# Mutating an antibody Fv against a WYL domain-containing protein

Target, a WYL domain-containing protein from the Patescibacteria group: MYHNIHEPITVAGIYEHGRFRPIKFRWQQQLFTITQICSVHDFRDGSIHKRRFSVMAKDTVYLLEFNRQQEHWFLEELWVES

Starting Fv, heavy and light variable domains: VH: EVQLQESGPGLAKPSQTLSLTCSVTGSSVTSRHWNWIRKFPGNKLEYMGYISYSGNAYYNPSLKSQISITRDTSKNHYYLQLNSVTTEDTATYYCARNSRRSFQPKVWGTGTTVTVSS VL: DIVLTQSPASLPVSLGQRATISCRASKSVSYSDINFIHWYQQKPGQPPKPLIYLASKLFSGVPARFSGSGSGTDFTLNIHPVEEEDAATYYCQHSYGPLPTFGGGTKLEIK

Folding the sequences together gives this model.
């Protein structure tokens, strides 16, 4: 089941081959370790370039969004296996 | 158990609009991304597009002027519309739901064959 | 658009031997060493069946004789040992970027 969240988060990761790979994120004072990146999509919201990562942590899929101009992260959605 | 079933006219004439339905059971069309893919007689597959959980559609650029993907959340159906078909649109049409883990078509319908001829 | 080129188009193979199917992408389909290539098996009269995701990970219930490898632009599907039930058409597919595309297919035939 998908849930719309739209909340700011903190993301940690490494730069690897000129690309940022998210490794962990914090949401509501809880730390989540990313076990798999399921998809990566670049898109534009008007003039703003954004990148979305669908990631798995604790058997839940999270949609993380990076604003490439303002350099901040949001948790957009999560999906819980029924 | 998730099941997808395509339905369509079987036969269409050139210049007509092709309309196909994917009937979904065991999963909500509002909870996933839902794809249309077709297989041509030579066994080539073409990814046509998808409709997101929020109802936004995304299309193969080669089809963008002809294609529309929509849904009916009350019937739990989603649809393919392809305008101005030609004999080159003869294919078996599949609907498919993405995998949660890899974001790729995983659960497929059985397919419906459409022949476009005069 | 990213074009996937499969080779060979037709692959005759004897039972018990190794089949190797190649998929080459026109651009890299990798992000941070994650390879967005997937493999399907399709038998006549059936929809495509997922075999491998993210280049090398097997779907549940897929036999261990199937394996995938590669990175960047060059990927392979291996079947060893080939069994009679493996006669099918195999497709690669990428999910890198906004719209996936499929390879042209490889028809595996048992001699």
């Amino acid at each position: 089941m998908y849930h719309n969240i739209h909340e700011p988060i903190t993301v940690a990761g490494i730069y690897e081959h000129g690309r940022f790979r998210p490794i962990k994120f914090r949401w509501q004072q809880q730390l989540f370790t990313i076990t798999q990146i399921c998809s990566v999509h670049d898109f534009r919201d008007g003039s703003i370039h954004k990148r979305r990562f669908s990631v798995m942590a604790k058997d839940t899929v999270y949609l993380l969004e990076f604003n490439r101009q303002q350099e901040h992260w949001f948790l957009e959605e999560l999906w819980v296996e029924s | 158990e998730v099941q997808l079933q395509e339905s369509g006219p079987g036969l269409a004439k050139p210049s007509q609009t092709l309309s196909l339905t994917c009937s979904v059971t065991g999963s909500s069309v509002t909870s996933r991304h839902w794809n249309w893919i077709r297989k041509f007689p030579g066994n080539k597959l073409e990814y046509m597009g998808y409709i997101s959980y929020s109802g936004n559609a995304y299309y193969n650029p080669s089809l963008k002027s002809q294609i529309s993907i929509t849904r009916d959340t009350s019937k739990n159906h989603y649809y393919l519309q392809l305008n101005s078909v030609t004999t080159e649109d003869t294919a078996t049409y599949y609907c498919a739901r993405n995998s949660r883990r890899s974001f790729q078509p995983k659960v497929w319908g059985t397919g419906t064959t459409v022949t476009v001829s005069s | 658009d990213i074009v996937l080129t499969q080779s060979p188009a037709s692959l005759p193979v004897s039972l018990g031997q190794r089949a190797t199917i190649s998929c080459r992408a026109s651009k890299s389909v990798s992000y941070s060493d994650i390879n967005f290539i997937h493999w399907y098996q399709q038998k006549p009269g059936q929809p495509p069946k997922p075999l491998i995701y993210l280049a090398s990970k097997l779907f549940s219930g897929v036999p261990a004789r199937f394996s995938g490898s590669g990175s960047g632009t060059d990927f392979t599907l291996n079947i060893h040992p080939v069994e009679e039930e493996d006669a099918a058409t195999y497709y690669c597919q990428h999910s890198y970027g906004p719209l996936p595309t499929f390879g042209g297919g490889t028809k595996l035939e048992i001699k």

The site lies mostly on the target's β-strands. The heavy chain meets target E77, W79 and E81, while the light chain covers R19–R21 and much of Q36–H41. Binder residues are labelled heavy or light, and numbering is sequential along each chain.

All structures and outcomes here are model predictions, and none has been checked by experiment. Each step mutates the template, the best design so far, and is compared with it.

## 1. Heavy R100P

Heavy R100, in CDR-H3, lies against target W79, forms a salt bridge with E81 and hydrogen-bonds to the D59 backbone. With proline, the modelled interaction gets much stronger, and this becomes the template.

Proline keeps only the W79 contact, but heavy R101 now reaches W79 and the D59 backbone, and heavy H33 meets target Y2. Proline may brace the loop so that its neighbour can take over.

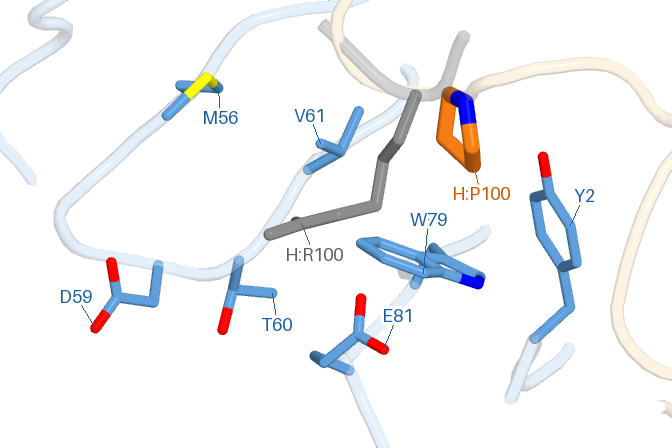
Heavy R100P near target D59, W79 and E81, with the old side chain gray, the new one orange and target residues blue. These views use one predicted model apiece and draw its polar contacts as dashes; some don't hold up in repeat predictions, and the text doesn't count them.

## 2. Light Y31R

Light Y31, in CDR-L1, nestles among target R19, F20, V40, R51 and F53, hydrogen-bonding to R51 and the F20 backbone. The arginine variant comes out far behind in the prediction.

No reliable pose emerges. A positive charge between two target arginines is probably a poor substitute for an aromatic ring.

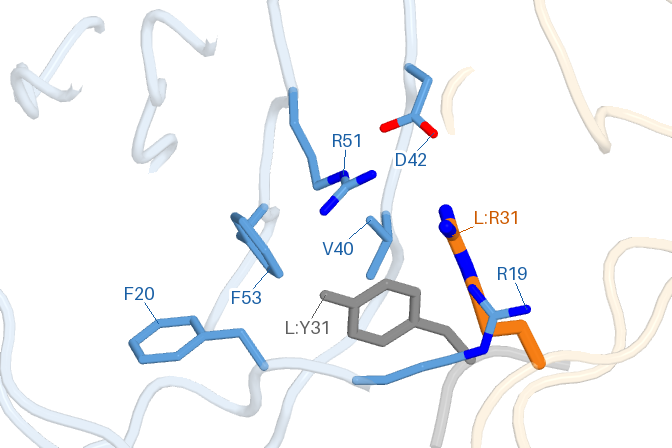
Light Y31R with target R19, F20, V40, R51 and F53.

## 3. Heavy R32K

Heavy R32, in CDR-H1, rests on target W79 and pairs with E81. Lysine makes a much poorer predicted binder.

It still touches W79, but the salt bridge goes, as does a backbone hydrogen bond from heavy S31 to W79. Arginine's longer reach and flat guanidinium group seem to matter beyond charge alone.

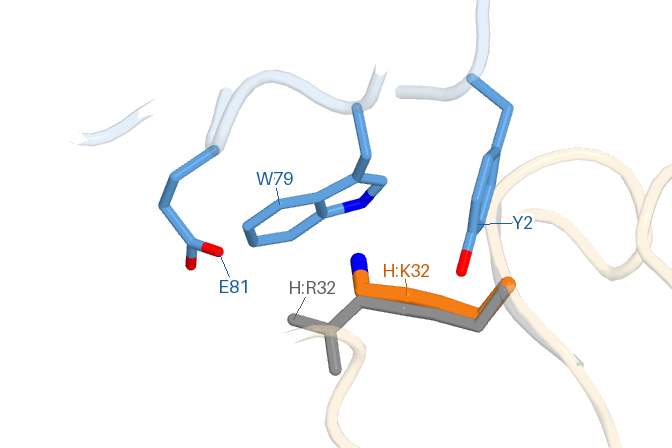
Heavy R32K with target Y2, W79 and E81.

## 4. Light I34T

Light I34, in CDR-L1, leans on target I37. Threonine scores above the template and is carried forward.

The I37 contact persists, and the light S30 backbone gains a hydrogen bond to target R19, while heavy R101 loses its bond to D59. A smaller branched side chain may let CDR-L1 settle more comfortably.

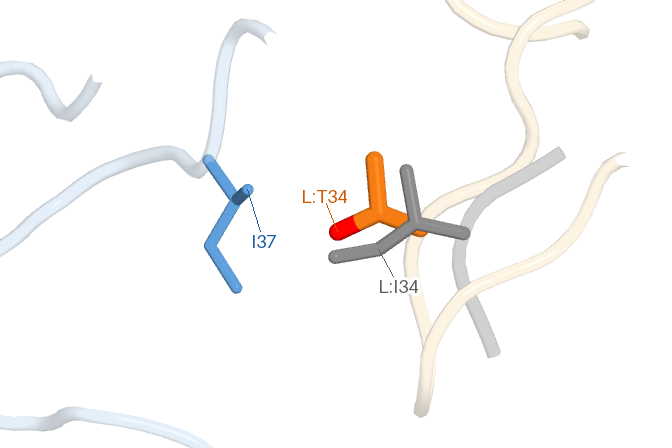
Light I34T beside target I37.

## 5. Heavy A57T and light P98F

Heavy A57, in CDR-H2, has no lasting target contact, and light P98, in CDR-L3, only grazes target H41. The pair comes out ahead in the prediction, and both mutations join the template.

Heavy T57 stays off the target, while light F98 spreads across H41, D42 and F43. This added aromatic packing is the likelier cause, though neither mutation is tested alone.

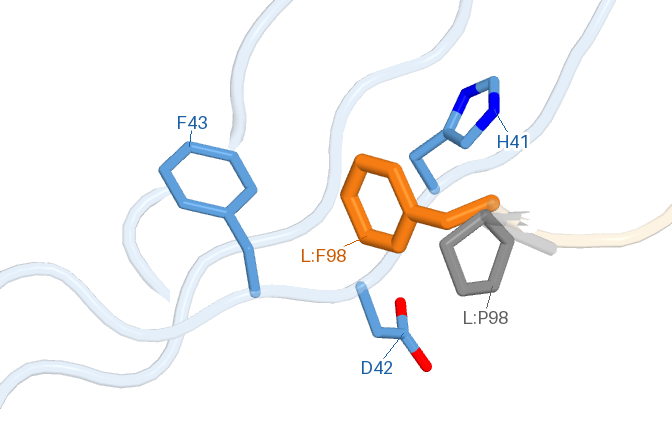
Light P98F with target H41, D42 and F43.

## 6. Heavy S31W

Heavy S31, in CDR-H1, brushes target M1, Y2 and W79. With tryptophan, the modelled interaction gets much weaker.

The indole does lie against M1, but its bulk may keep the loop from seating properly.

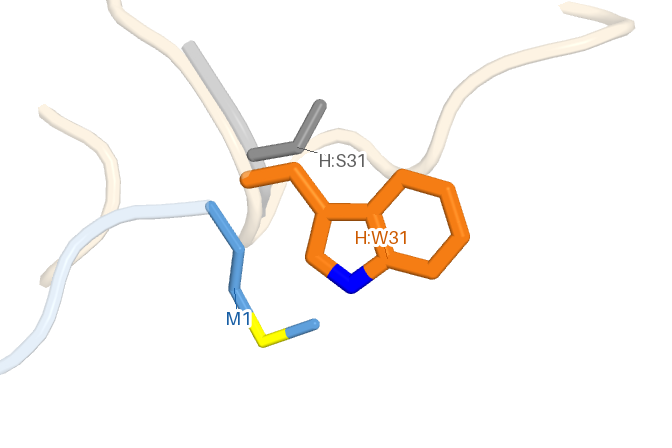
Heavy S31W beside target M1.

## 7. Light T34M

Light T34 sits against target I37. Methionine scores far below the template.

It also touches I37, as light F36 now does, but light F98 loses target H41. Since threonine also outperforms isoleucine, the position seems to suit a compact side chain.

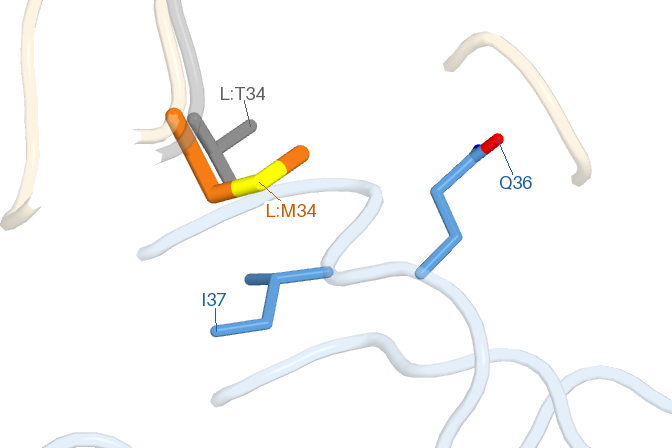
Light T34M with target Q36 and I37.

## 8. Heavy S31G

This step removes the side chain of heavy S31, which skims target M1, Y2 and W79. The prediction is about level, so serine stays.

Glycine makes the same faint contacts, suggesting that the hydroxyl contributes little.

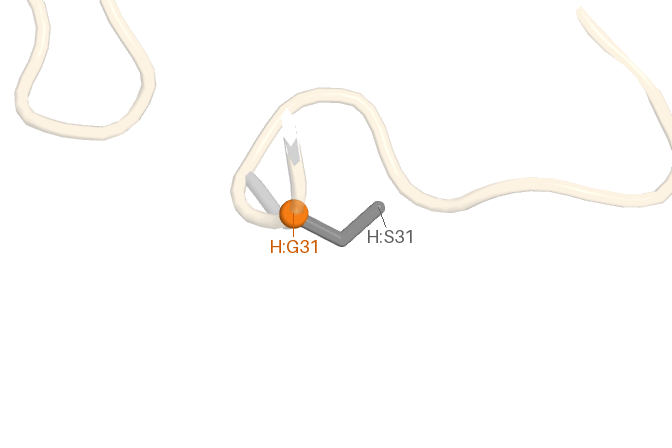
Heavy S31G, with no target residue near enough to draw.

## 9. Light F36W/F98Q

Light F36, in CDR-L1, covers target C38, S39 and V40, and light F98 covers H41–F43. The double mutant is a far poorer predicted binder.

Tryptophan adds I37 and a hydrogen bond to the C38 backbone, and heavy R101 regains its D59 bond. However, glutamine keeps only H41, and light T34 leaves I37. Either crowding at light 36 or the missing ring at light 98 could be responsible.

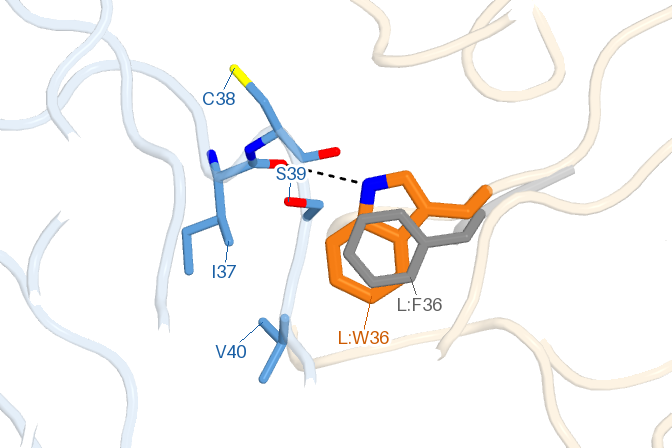
Light F36W with target I37, C38, S39 and V40.

## 10. Light Y96I/F98T

In CDR-L3, light Y96 just reaches target R19, and light F98 lies over H41–F43. Replacing both puts the design far behind in the prediction.

Neither new residue holds a target contact, and light T34 loses I37. The result fits a need for the light F98 ring, although Y96I may share the blame.

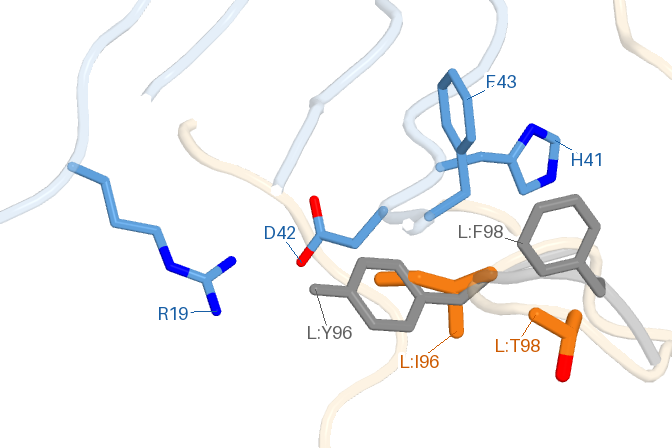
Light Y96I/F98T with target R19, H41, D42 and F43.

## 11. Light S30G

Light S30 hydrogen-bonds to target R19 through its backbone. Glycine leaves the modelled interaction essentially unchanged and is not adopted.

The bond survives, as it needs no side chain, and light F36 picks up target I37 without evident benefit.

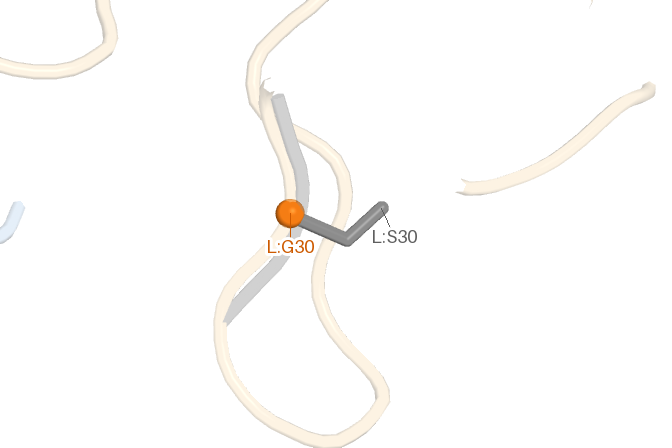
Light S30G, with no target residue within drawing range.

## 12. Light Y31D

Light Y31 contacts target R19, F20, V40 and F53, with hydrogen bonds to R51 and the F20 backbone. Aspartate scores far below it.

The new residue touches only R21. Light S28, D33 and F36 gain contacts, but light S32 and T34 lose theirs, and the bridge from heavy R32 to target E81 breaks. With both charges faring badly, this pocket appears to depend on tyrosine's shape and hydrogen bonding.

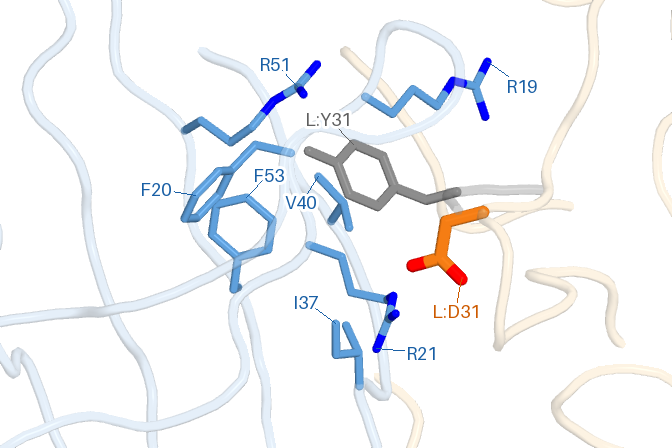
Light Y31D with target R19, F20, R21, V40, R51 and F53.

## 13. Heavy H33L

Heavy H33, in CDR-H1, is in marginal contact with target Y2. Leucine gives a poorer predicted binder.

It touches Y2 just as lightly, so the contacts offer no explanation.

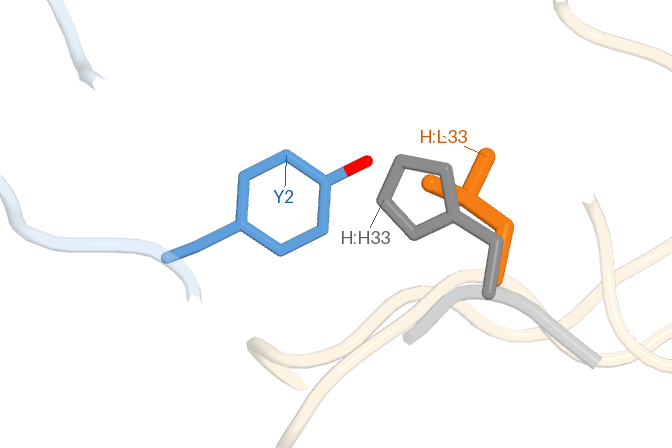
Heavy H33L beside target Y2.

## 14. Light Y31F/L54I

Light Y31 fills its pocket and hydrogen-bonds to target R51 and the F20 backbone, while light L54, in CDR-L2, rests on Q36. The modelled interaction gets much weaker with these two mutations.

Phenylalanine keeps the ring contacts and adds R21 and I37, but makes neither hydrogen bond. Isoleucine only skims Q36 and I37, and light T34 loses I37. The tyrosine hydroxyl probably matters, but its effect cannot be separated from that of L54I.

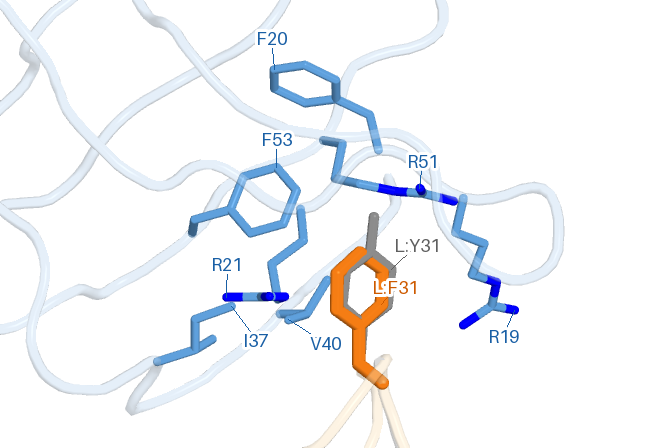
Light Y31F with target R19, F20, R21, I37, V40, R51 and F53.

## 15. Heavy Y53N/P100W

Heavy Y53, in CDR-H2, lies against target Y2 and E77 and hydrogen-bonds to N4 and E77. Heavy P100 sits on V61 and W79. The variant comes out far behind in the prediction.

Asparagine bonds to Y2 and E77 and touches W79, but misses N4. Tryptophan contacts D59, V61 and E81, giving up W79. Losing the tyrosine ring, proline's rigidity or both could explain the drop.

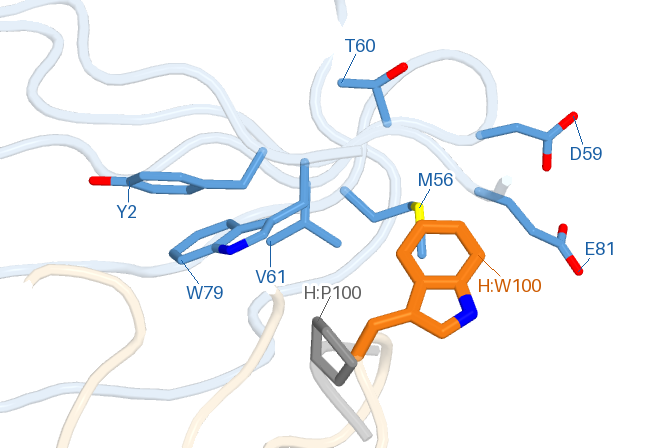
Heavy P100W with target M56, D59, V61, W79 and E81.

## 16. Heavy S31I

Heavy S31 makes only glancing contact with target M1, Y2 and W79. The isoleucine variant scores far below the template.

Isoleucine merely brushes Y2, while heavy R32 loses its bridge to E81 and heavy Y53 its bond to N4. With glycine tolerated and tryptophan not, the position seems to have little room for bulk.

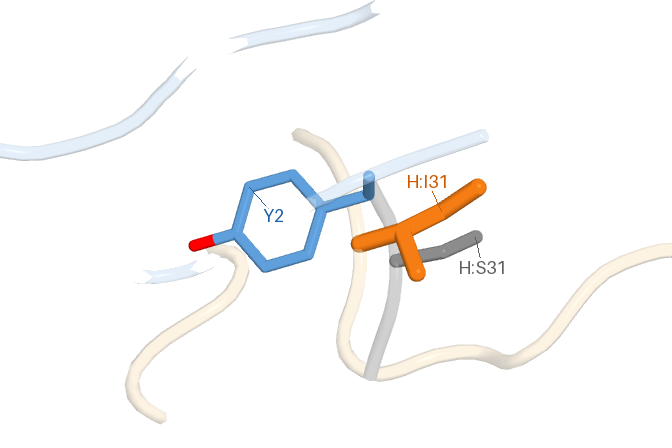
Heavy S31I beside target Y2, with the old binder overlaid on the new pose.

## 17. Heavy S102V

Heavy S102, in CDR-H3, grazes target C38. Valine yields a much poorer predicted binder.

Its own contact is just as slight, and light G97 gains a backbone bond to target V40. Elsewhere, heavy R32 loses its bridge to E81, heavy R101 its bond to Q36, and light Y31 its bond to R51. The branched side chain may distort CDR-H3 and shift both chains.

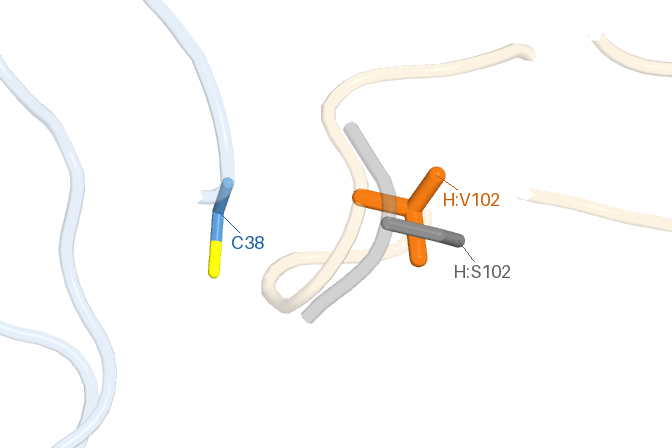
Heavy S102V beside target C38.

## 18. Heavy F103Y

Heavy F103, in CDR-H3, lies over target S39 and H41. Tyrosine scores about the same, and the template is unchanged.

Both contacts remain, and heavy R101 regains its bond to the D59 backbone. The ring apparently does the work, with or without a hydroxyl.

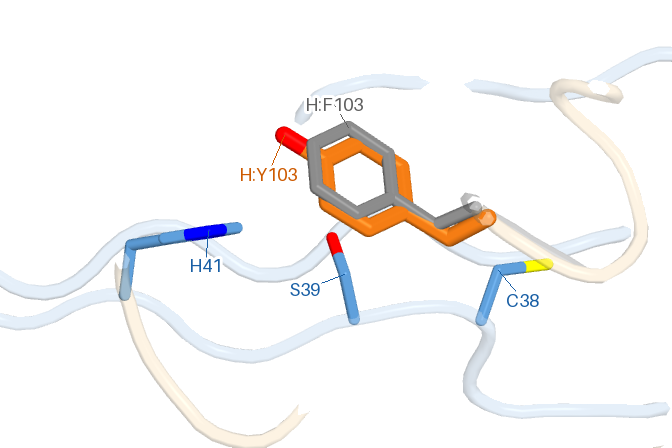
Heavy F103Y with target C38, S39 and H41.

## The best design

The template from step 5 is the best overall, carrying heavy A57T/R100P and light I34T/P98F. It is a far better predicted binder than the start, and its interface is modelled with confidence.

Final sequences: VH: EVQLQESGPGLAKPSQTLSLTCSVTGSSVTSRHWNWIRKFPGNKLEYMGYISYSGNTYYNPSLKSQISITRDTSKNHYYLQLNSVTTEDTATYYCARNSPRSFQPKVWGTGTTVTVSS VL: DIVLTQSPASLPVSLGQRATISCRASKSVSYSDTNFIHWYQQKPGQPPKPLIYLASKLFSGVPARFSGSGSGTDFTLNIHPVEEEDAATYYCQHSYGFLPTFGGGTKLEIK

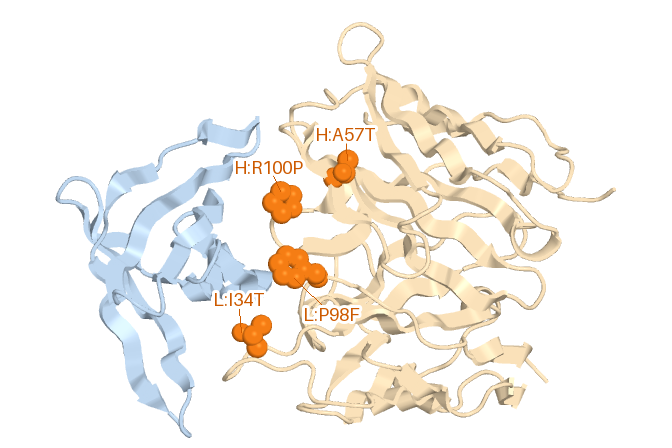
The final complex, with the target pale blue, the binder pale orange and side chains that differ from the start as orange spheres.

## What this target wants

On the light chain, the predictions favor tyrosine at 31, filling the pocket of target R19, F20, V40 and F53 and hydrogen-bonding to R51 and the F20 backbone. They favor compact threonine at light 34 against I37. Aromatic rings line target C38–F43: light F36, heavy F103 (or tyrosine) and light F98, though the evidence for the two light positions comes from paired mutations.

On the heavy chain, they favor proline at 100 against target V61 and W79, and arginine at 32 to reach both W79 and E81. Heavy R101 also contacts those two residues in the final model, and heavy Y53 bonds to N4 and E77.

The predictions argue against either charge at light 31, methionine at light 34, lysine at heavy 32, leucine at heavy 33, bulk at heavy 31 and valine at heavy 102. Even positions that hardly touch the target can be costly to enlarge, apparently because they disturb contacts elsewhere.